A leucine on a loop just past the end of a strand marked one side of this site, offering a nonpolar side chain with exposed backbone beside it. It belonged to a 2Fe-2S iron-sulfur cluster binding domain-containing protein from Pseudomonadota, the target of a 92-residue helical minibinder. All structures and outcomes here were a model's predictions, not laboratory measurements.

Target sequence: MPNVTFSSPLLSHPVTIFTADEESSNVLALAEAHRIPLPHVCGRGECGDCMIDVLTLSGKLLGSILTEKEKARLSAAGKMTPEDIRLAEAKDIAPRYRLACQFVPRYEDVLVKFSGRPGDA

Starting binder: SREQLRLIRRYEREFEREFNKFLEQMIRADDEEFLREFLRFQRSFRGLFQRFRALADQVDPETFKREFFRLLREERRRFERLRREFRRKHNQ

Structure prediction before any mutation:
Amino acid sequence: MPNVTFSSPLLSHPVTIFTADEESSNVLALAEAHRIPLPHVCGRGECGDCMIDVLTLSGKLLGSILTEKEKARLSAAGKMTPEDIRLAEAKDIAPRYRLACQFVPRYEDVLVKFSGRPGDA
Amino acid sequence: SREQLRLIRRYEREFEREFNKFLEQMIRADDEEFLREFLRFQRSFRGLFQRFRALADQVDPETFKREFFRLLREERRRFERLRREFRRKHNQ
């Protein structure tokens, strides 16, 4: 199961969560369960408050789902460009920014950075 | 045994504290290549401690202690090499 490391100015040190084998959780749910102060409002990919900066080991999506709703919200925030979308769809290249409520790490450990300001990874 | 599990947990926590300090330095440097290398090391290290928990049930306490400390020394050397490589790249 993938480990998720959180880094933020709101944390005194990085926190690594060792996910359970039994369940895949999105990054927001994982943060809430472990009292990581990740900004959020809707939890449904609509508001964009839970925006995060993600480093993956491979730089690849590896089957991570990127819905039209998430792409639209990230694009509206200026955090996902048409080039980012093209590379993700054509070459499986992971975009840098995701919404924590929509991102489920599945196959590799990730580093998640957030600023603590809603919508500003 | 309970004592062996307590020993495992103690050293795992000590290494986690060291790892957090070094990870903060790497994040501040914004070096994605080094961050990826460290995440791989961290996973390997966690896997070692899972094996120690399994081993604690399978071997006598003296054999457990010998292998535990031998492998910990090897992992500390790997960590120190990684730390030195980072400093060389960023402090030259």

That leucine was Leu57. In the starting complex, the binder's second helix lay against it and against the target's strand residues Leu55, Leu111, Thr16 and Phe18, also reaching Asp109. The first helix met the target's His13, Pro14 and Leu111, and the binder's connecting loop formed a salt bridge with target Lys113. Every replacement below was in the binder, and each mutant was made from and compared with the current lead, initially the starting design.

The first mutant combined Glu32 to Asp, Gln42 to Asn, Arg43 to His and Gln50 to Tyr. On the target, Glu32 had touched Leu55, Gln42 had hydrogen-bonded to Thr16, and Arg43 had bound the Met1 backbone and formed a salt bridge with Asp109; Gln50 had no stable partner. Predicted binding was improved, and all four were carried forward. Asp32 still met target Leu55, Asn42 only grazed the strands, and His43 hydrogen-bonded to target Asp109. Tyr50 reached target Phe18, and Arg46 settled against target Thr16. The added aromatic packing may have helped, though no replacement could be credited alone.

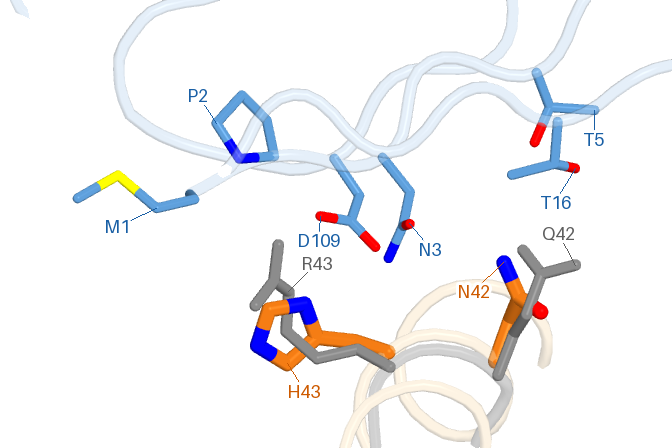
Arg43 to His and Gln42 to Asn near target Met1, Thr16 and Asp109, with old side chains gray, new ones orange and target residues blue. Throughout, dashed lines are the polar contacts of just the one model drawn; only those that persist from model to model count as bonds in the text.

Phe19 to Leu, Arg36 to Gly, Arg40 to Tyr and Asn42 to Val came next. Phe19 and Asn42 had brushed target Thr16, and Arg40 had rested on target Leu57. Arg36 had lain across the target's Leu55 and Leu57 while hydrogen-bonding to the backbone of Thr56 and Leu57. The mutant scored far below the lead, with no reliable docking. Glycine could supply neither of Arg36's interactions and tends to weaken helices, making it a plausible cause.

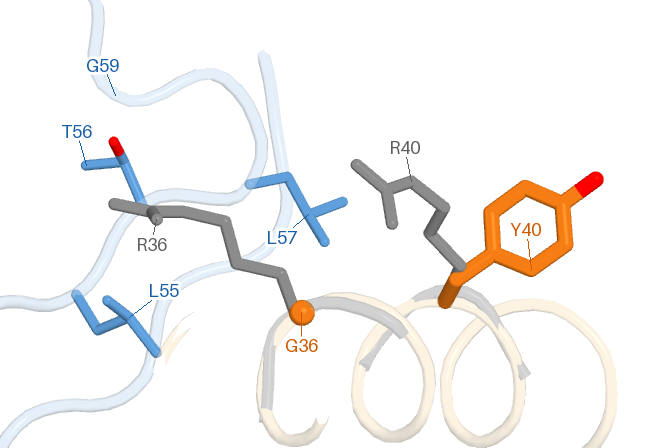
Arg40 to Tyr and Arg36 to Gly, laid onto the lead's pose beside target Leu55, Thr56 and Leu57.

Another mutant paired Asn20 to Asp with Arg36 to Glu. In the current lead, Asn20 touched target Pro14 and hydrogen-bonded to its backbone, while Arg36 held the target's Leu57 loop. The calculation strongly disfavored the pair and could not place the binder with confidence. Both positions had probably donated hydrogen bonds to backbone carbonyls, which carboxylates cannot do.

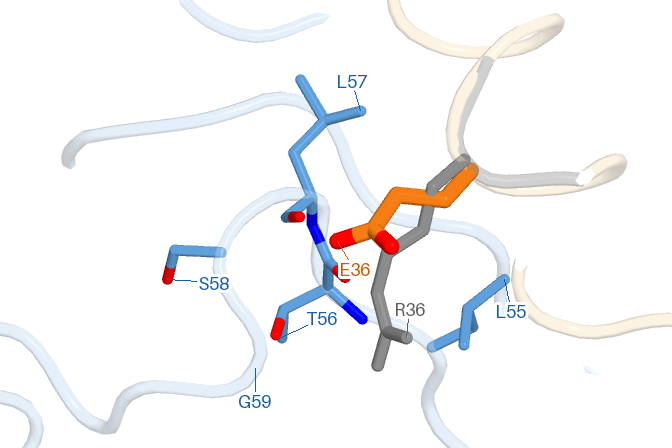
Arg36 to Glu, laid onto the lead's pose along target Leu55 to Gly59.

Phe19 to Met, Asp30 to Gln, Arg36 to Ala and Arg40 to Tyr were tried together. Phe19 and Asp30 had only skimmed the target's Thr16 and Lys113, respectively, whereas both arginines had contacted target Leu57. Predicted binding was reduced. Met19 and Gln30 found no partners, and Tyr50 lost target Phe18. Tyr40 still covered target Leu57 and Leu39 gained target Thr56, but Ala36 scarcely reached the surface. The missing backbone hydrogen bonds likely contributed, although the binder could dock without them.

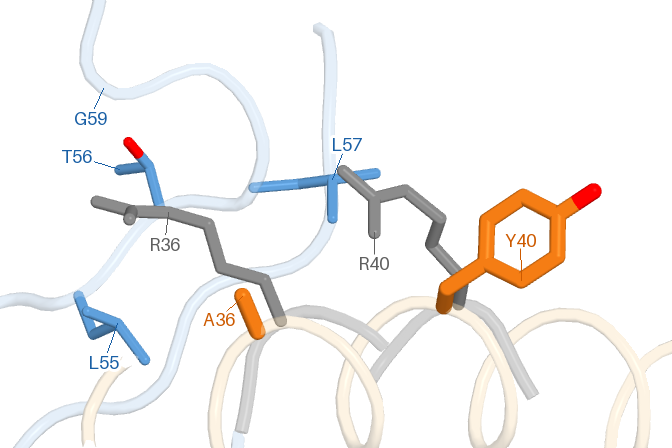
Arg36 to Ala and Arg40 to Tyr beside target Leu55, Thr56 and Leu57.

Met26 to Ile altered a residue with no lasting target contact, and the accompanying Arg46 to His altered one that lay on target Thr16. This mutant scored below the lead. Ile26 stayed out of the interface, His46 met target Phe18 instead, and Leu39 picked up target Val110. Giving up Thr16 may have been the cost, though an effect of Ile26 within the binder could not be excluded.

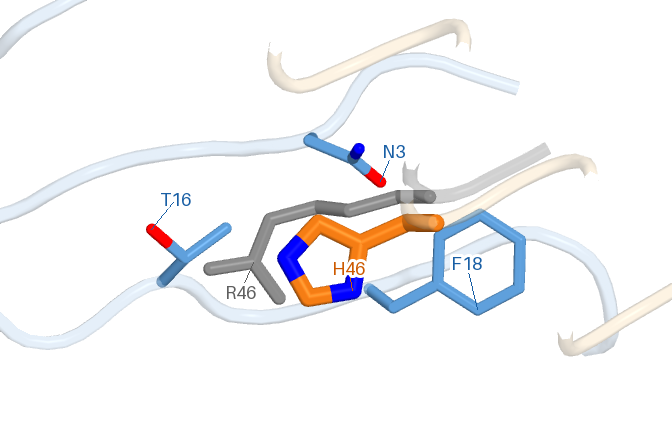
Arg46 to His near target Asn3, Thr16 and Phe18.

Glu24 to Arg and Leu35 to Phe changed one residue on each helix. Glu24 had leaned on target Pro14, and Leu35 had sat against the target's Leu55 and Leu111. The pair was predicted to impair binding severely, leaving no dependable pose. The charge reversal or crowding of the leucines by a rigid ring could each have been responsible.

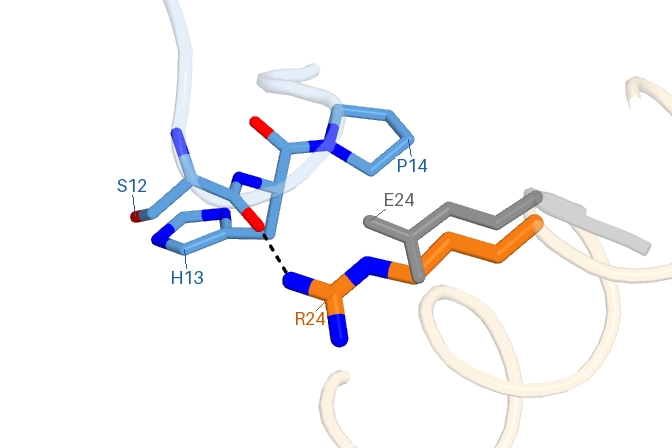
Glu24 to Arg beside target Ser12, His13 and Pro14.

The next mutant carried Asn20 to Lys, Glu24 to His, Arg36 to Met and Leu39 to Phe. The first two positions had contacted target Pro14, and the other two target Leu57. It scored far below the lead, and its placement was uncertain. Methionine kept much of arginine's length without its hydrogen-bonding tip, but with both patches altered the cause was unresolved.

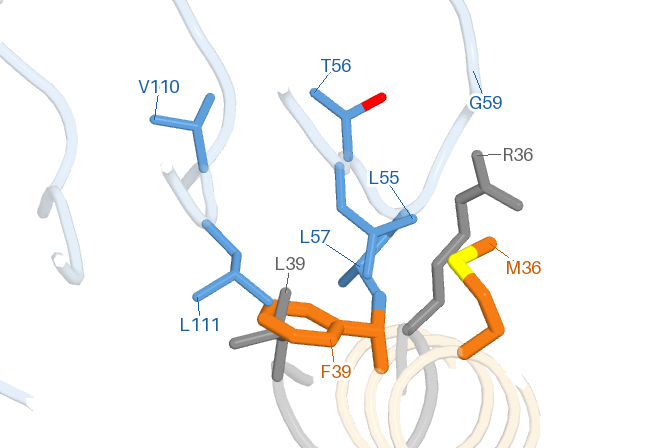
Arg36 to Met and Leu39 to Phe among target Leu55, Leu57, Val110 and Leu111.

Phe19 to Ala was combined with Leu48 to Met. Phe19 had made only glancing contact with target Thr16, and Leu48 had no regular partner on the target. The calculation favored this mutant, which became the current lead. Neither new side chain held a contact, but Leu39 now packed against target Val110. The helices may have settled slightly differently; direct contacts did little to explain the gain.

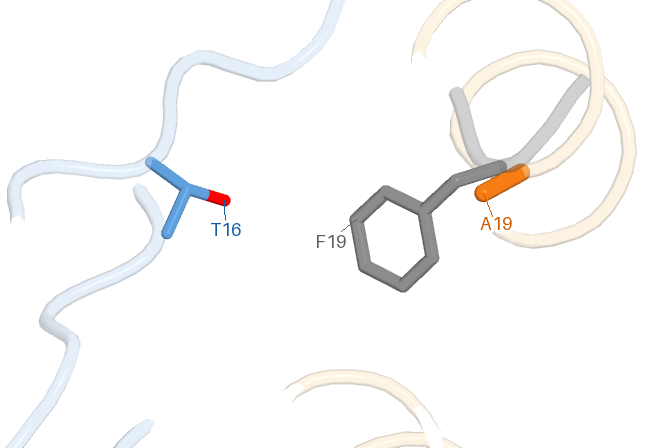
Phe19 to Ala near target Thr16.

Asn20 to Gln and Arg40 to Met followed, at positions that had bonded to the target's Pro14 backbone and rested on its Leu57, respectively. Predicted binding was sharply reduced, and no trustworthy pose emerged. Glutamine retained the amide but carried it one carbon farther out, which might have spoiled a closely fitted hydrogen bond. Met40 also removed a charge, so the cause was open.

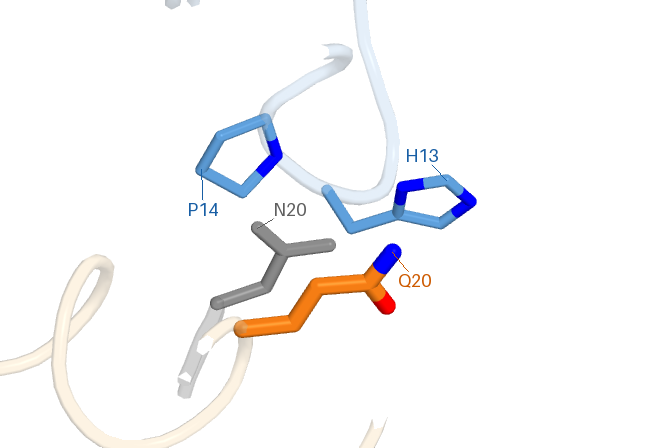
Asn20 to Gln beside target His13 and Pro14.

Asn20 to Asp was then grouped with Arg36 to Ser, Arg46 to Tyr and Tyr50 to Phe. On the target, Asn20 had hydrogen-bonded to Pro14, Arg36 to the Leu57 loop and Arg46 to Thr16, while Tyr50 had touched Phe18. The set was predicted to destabilize the complex greatly, and the model settled on no clear arrangement. Disturbing polar anchors across the whole site was probably too much.

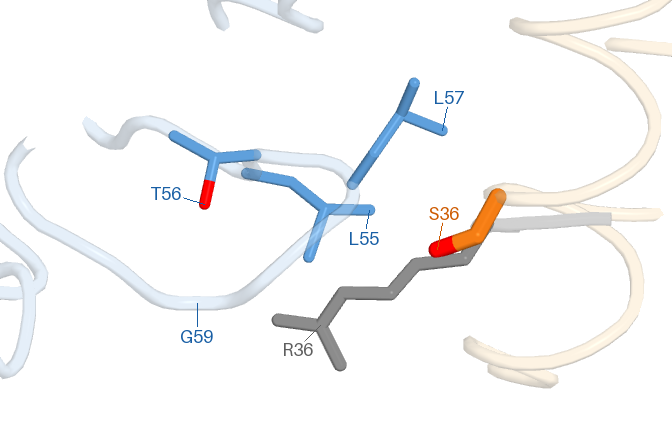
Arg36 to Ser beside target Leu55, Thr56 and Leu57.

Leu35 to Ile and Leu39 to Val concerned the middle of the interface. Leu35 had touched the target's Leu55 and Leu111, and Leu39 its Leu57, Val110 and Leu111. The mutant scored far below the lead and lacked a credible pose. Both new residues were hydrophobic, so shape was the likelier problem: branching next to the backbone changes a side chain's reach and suits a helix less well.

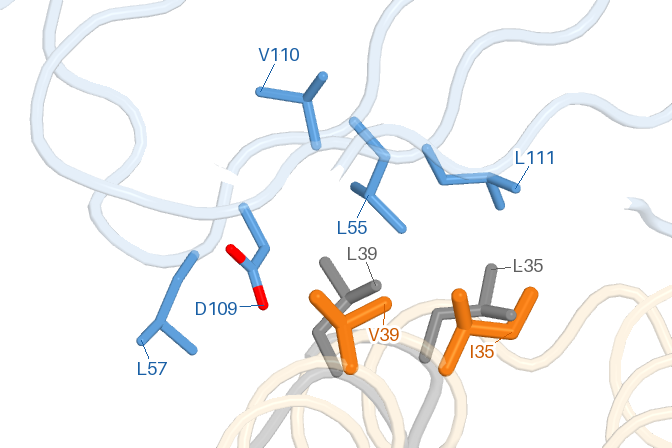
Leu39 to Val and Leu35 to Ile against target Leu55, Leu57, Val110 and Leu111.

Glu24 to Tyr, Asp32 to Glu, His43 to Ala and Arg46 to Ser formed the next mutant. The old residues had met the target's Pro14, Leu55, Asp109 and Thr16, in that order. The calculation heavily disfavored it and gave no convincing complex. Ala43 could not hydrogen-bond to target Asp109 and Ser46 was probably too short for target Thr16, though Tyr24 may have mattered as much.

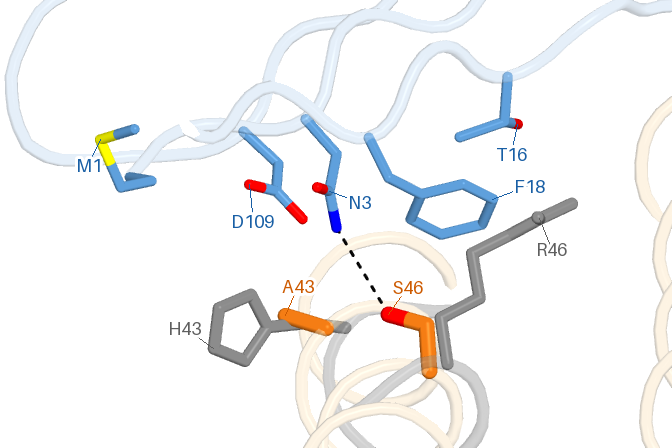
Arg46 to Ser and His43 to Ala near target Thr16, Phe18 and Asp109.

Leu39 to Met and Arg40 to Met replaced neighbors that both lay on target Leu57, with Leu39 also reaching target Val110 and Leu111. Predicted binding was reduced. Met39 kept those partners and added the target's Leu55 and Asp109, and Met40 stayed on target Leu57, but Arg46 lost its hydrogen bond to target Thr16. Broader contact was thus not necessarily a better fit. Since docking survived with Met40 here, Gln20 became the likelier cause of the earlier lost pose.

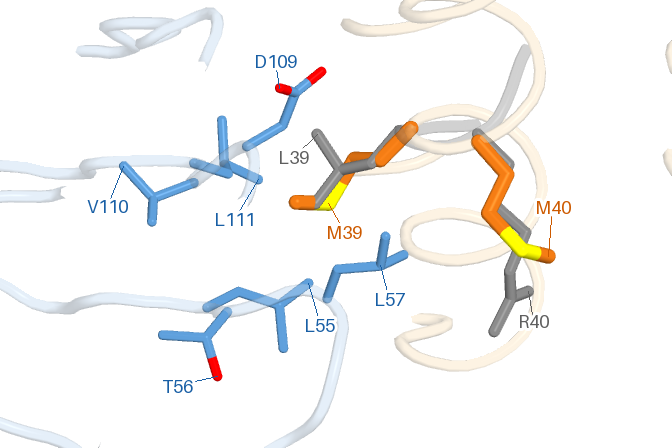
Leu39 to Met and Arg40 to Met near target Leu55, Leu57, Asp109 and Leu111.

Glu24 to Thr, Leu35 to Met, Arg36 to Phe and Arg46 to Leu were made together. On the target, these positions had engaged Pro14, the Leu55 and Leu111 pair, the Leu57 loop and Thr16. The mutant was predicted to impair binding greatly, and its docking was unreliable. Nonpolar residues at 36 and 46 could imitate arginine's packing but not its hydrogen bonds, which may explain part of the drop.

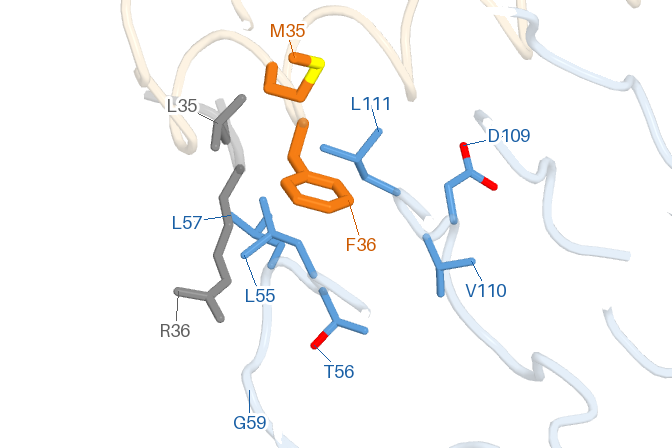
Arg36 to Phe and Leu35 to Met beside target Leu55, Thr56, Leu57 and Leu111.

Arg46 to Asn and Tyr50 to Val shortened the residues that had bonded to target Thr16 and packed against target Phe18. This pair scored below the lead. Asn46 shifted to target Phe18, and Val50 had no consistent contact. As with His46, trading Thr16 for Phe18 accompanied a decline, suggesting that arginine's reach was useful.

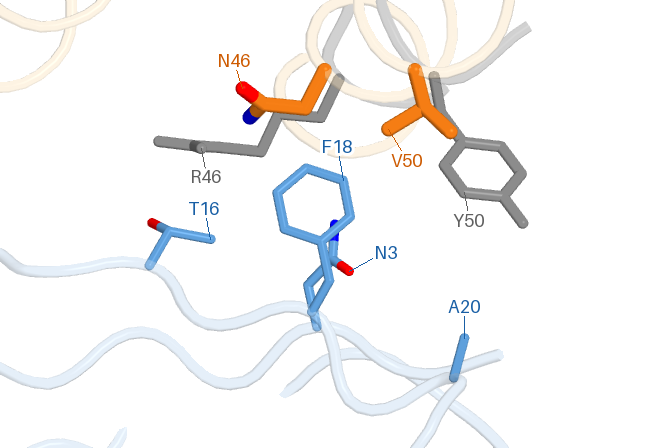
Arg46 to Asn and Tyr50 to Val near target Thr16 and Phe18.

Glu24 to Ala and Leu35 to Ala trimmed the side chains that had met target Pro14 and the target's Leu55 and Leu111. Predicted binding was greatly reduced. Ala24 left the interface, Ala35 hardly reached the leucines, and Arg46 lost its hydrogen bond to target Thr16. Thinner packing on both helices may have loosened the binder, but the two effects could not be separated.

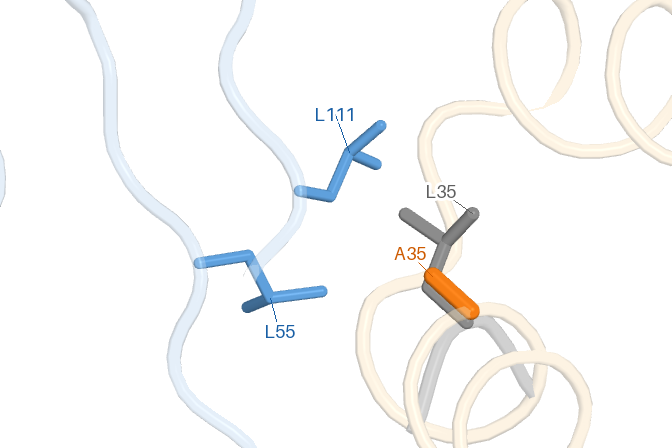
Leu35 to Ala opposite target Leu55 and Leu111.

Phe38 to Trp and Val59 to Glu changed a second-helix residue and a loop residue, neither in steady contact with the target. The pair was predicted to stabilize the complex and became the current lead. Trp38 packed on target Thr5, while Leu23 gained target Leu111 and Ile27 gained target Lys113; Glu59 made no contact. The larger ring plausibly bridged a gap to the strand, although it was never tested alone.

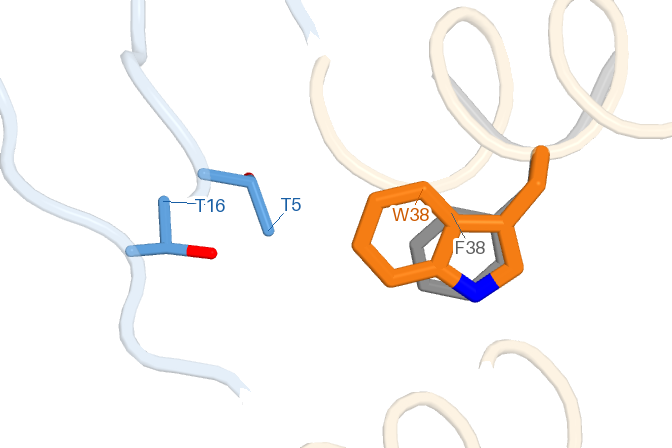
Phe38 to Trp near target Thr5 and Thr16.

Asp32 to Glu, Leu35 to Ile, Leu39 to Ile and Asn42 to Asp were all chemically modest. On the target, Asp32 had touched Leu55, the leucines had covered the patch around Leu111, and Asn42 had grazed Asn3, Thr5 and Thr16. The mutant scored far below the lead. Glu32 kept its partner and Asp42 brushed only target Thr16. Both isoleucines, and Leu23 too, lost target Leu111, and Ile39 also lost target Val110. Branching near the backbone again appeared to fit this patch poorly.

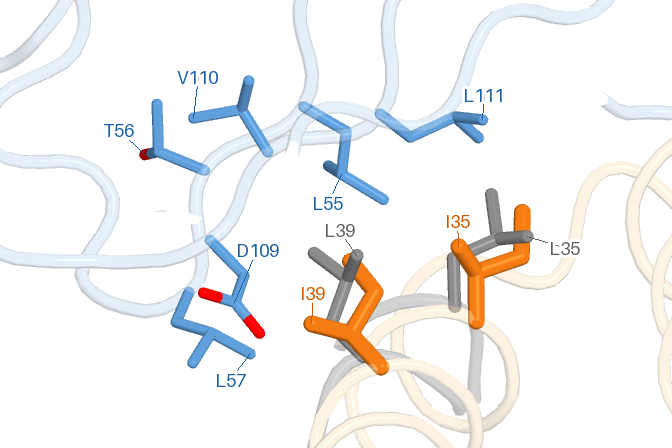
Leu39 to Ile and Leu35 to Ile among target Leu55, Leu57, Val110 and Leu111.

Leu35 to Ala was paired with Gly47 to His. Leu35 had packed on the target's Leu55 and Leu111, while Gly47 had no persistent contact. Predicted binding was essentially unchanged, and the lead was kept. Ala35 only skimmed the leucines, and His47 found no partner. This cast suspicion on Ala24 in the earlier double-alanine mutant, although Trp38 or the removal of a helical glycine might have compensated here.

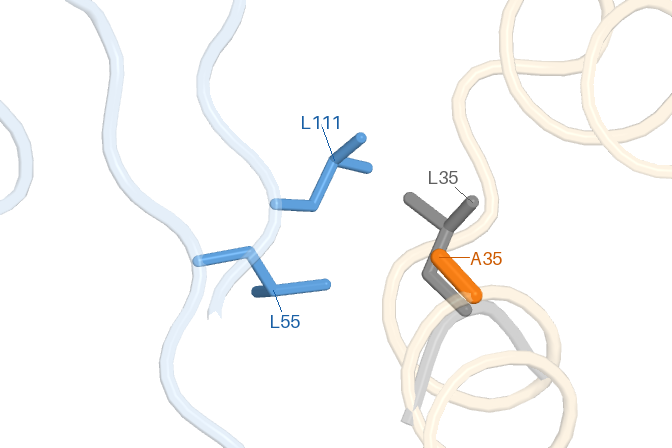
Leu35 to Ala beside target Leu55 and Leu111.

The best design overall was the lead that introduced Trp38 and Glu59, also carrying Ala19, Asp32, Asn42, His43, Met48 and Tyr50. It scored far above the start, with a confidently predicted interface.

Final binder: SREQLRLIRRYEREFEREANKFLEQMIRADDDEFLREWLRFNHSFRGMFYRFRALADQEDPETFKREFFRLLREERRRFERLRREFRRKHNQ

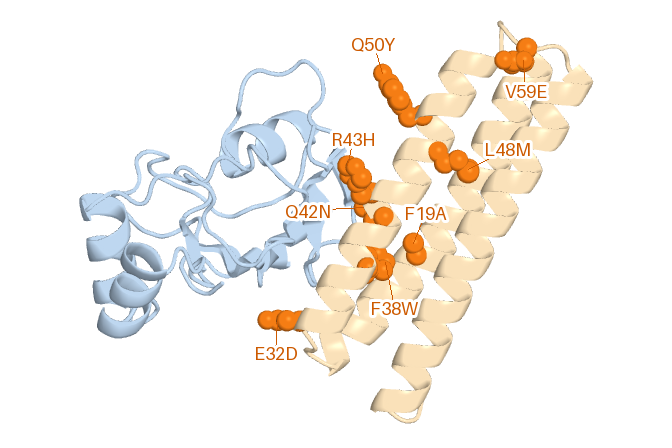
The final complex, with the target pale blue, the binder pale orange and side chains that differ from the start as orange spheres.

The predictions favored a nonpolar center ringed by well-placed hydrogen bonds. Binder Leu23, Ile27, Leu35 and Leu39 covered the target's patch of Leu55, Leu57, Val110 and Leu111. Leucine was the best-supported choice at 39, while 35 tolerated alanine in one setting. Around them, the calculation favored Arg36 for the backbone of target Thr56 and Leu57, Asn20 and Glu24 at target Pro14, and Arg46 reaching target Thr16. His43 against target Asp109 and a large aromatic at 38 over target Thr5 both arrived in improved mutants, with Asp32 and Arg40 flanking the target's leucines.

The choices to avoid, by the same predictions, were isoleucine or valine in the central leucine positions, loss of the long hydrogen-bond donors at 36 and 46, and changes at 20 or 24, which always accompanied a large drop. Every mutant carried several replacements, so these preferences remained inferences from combinations.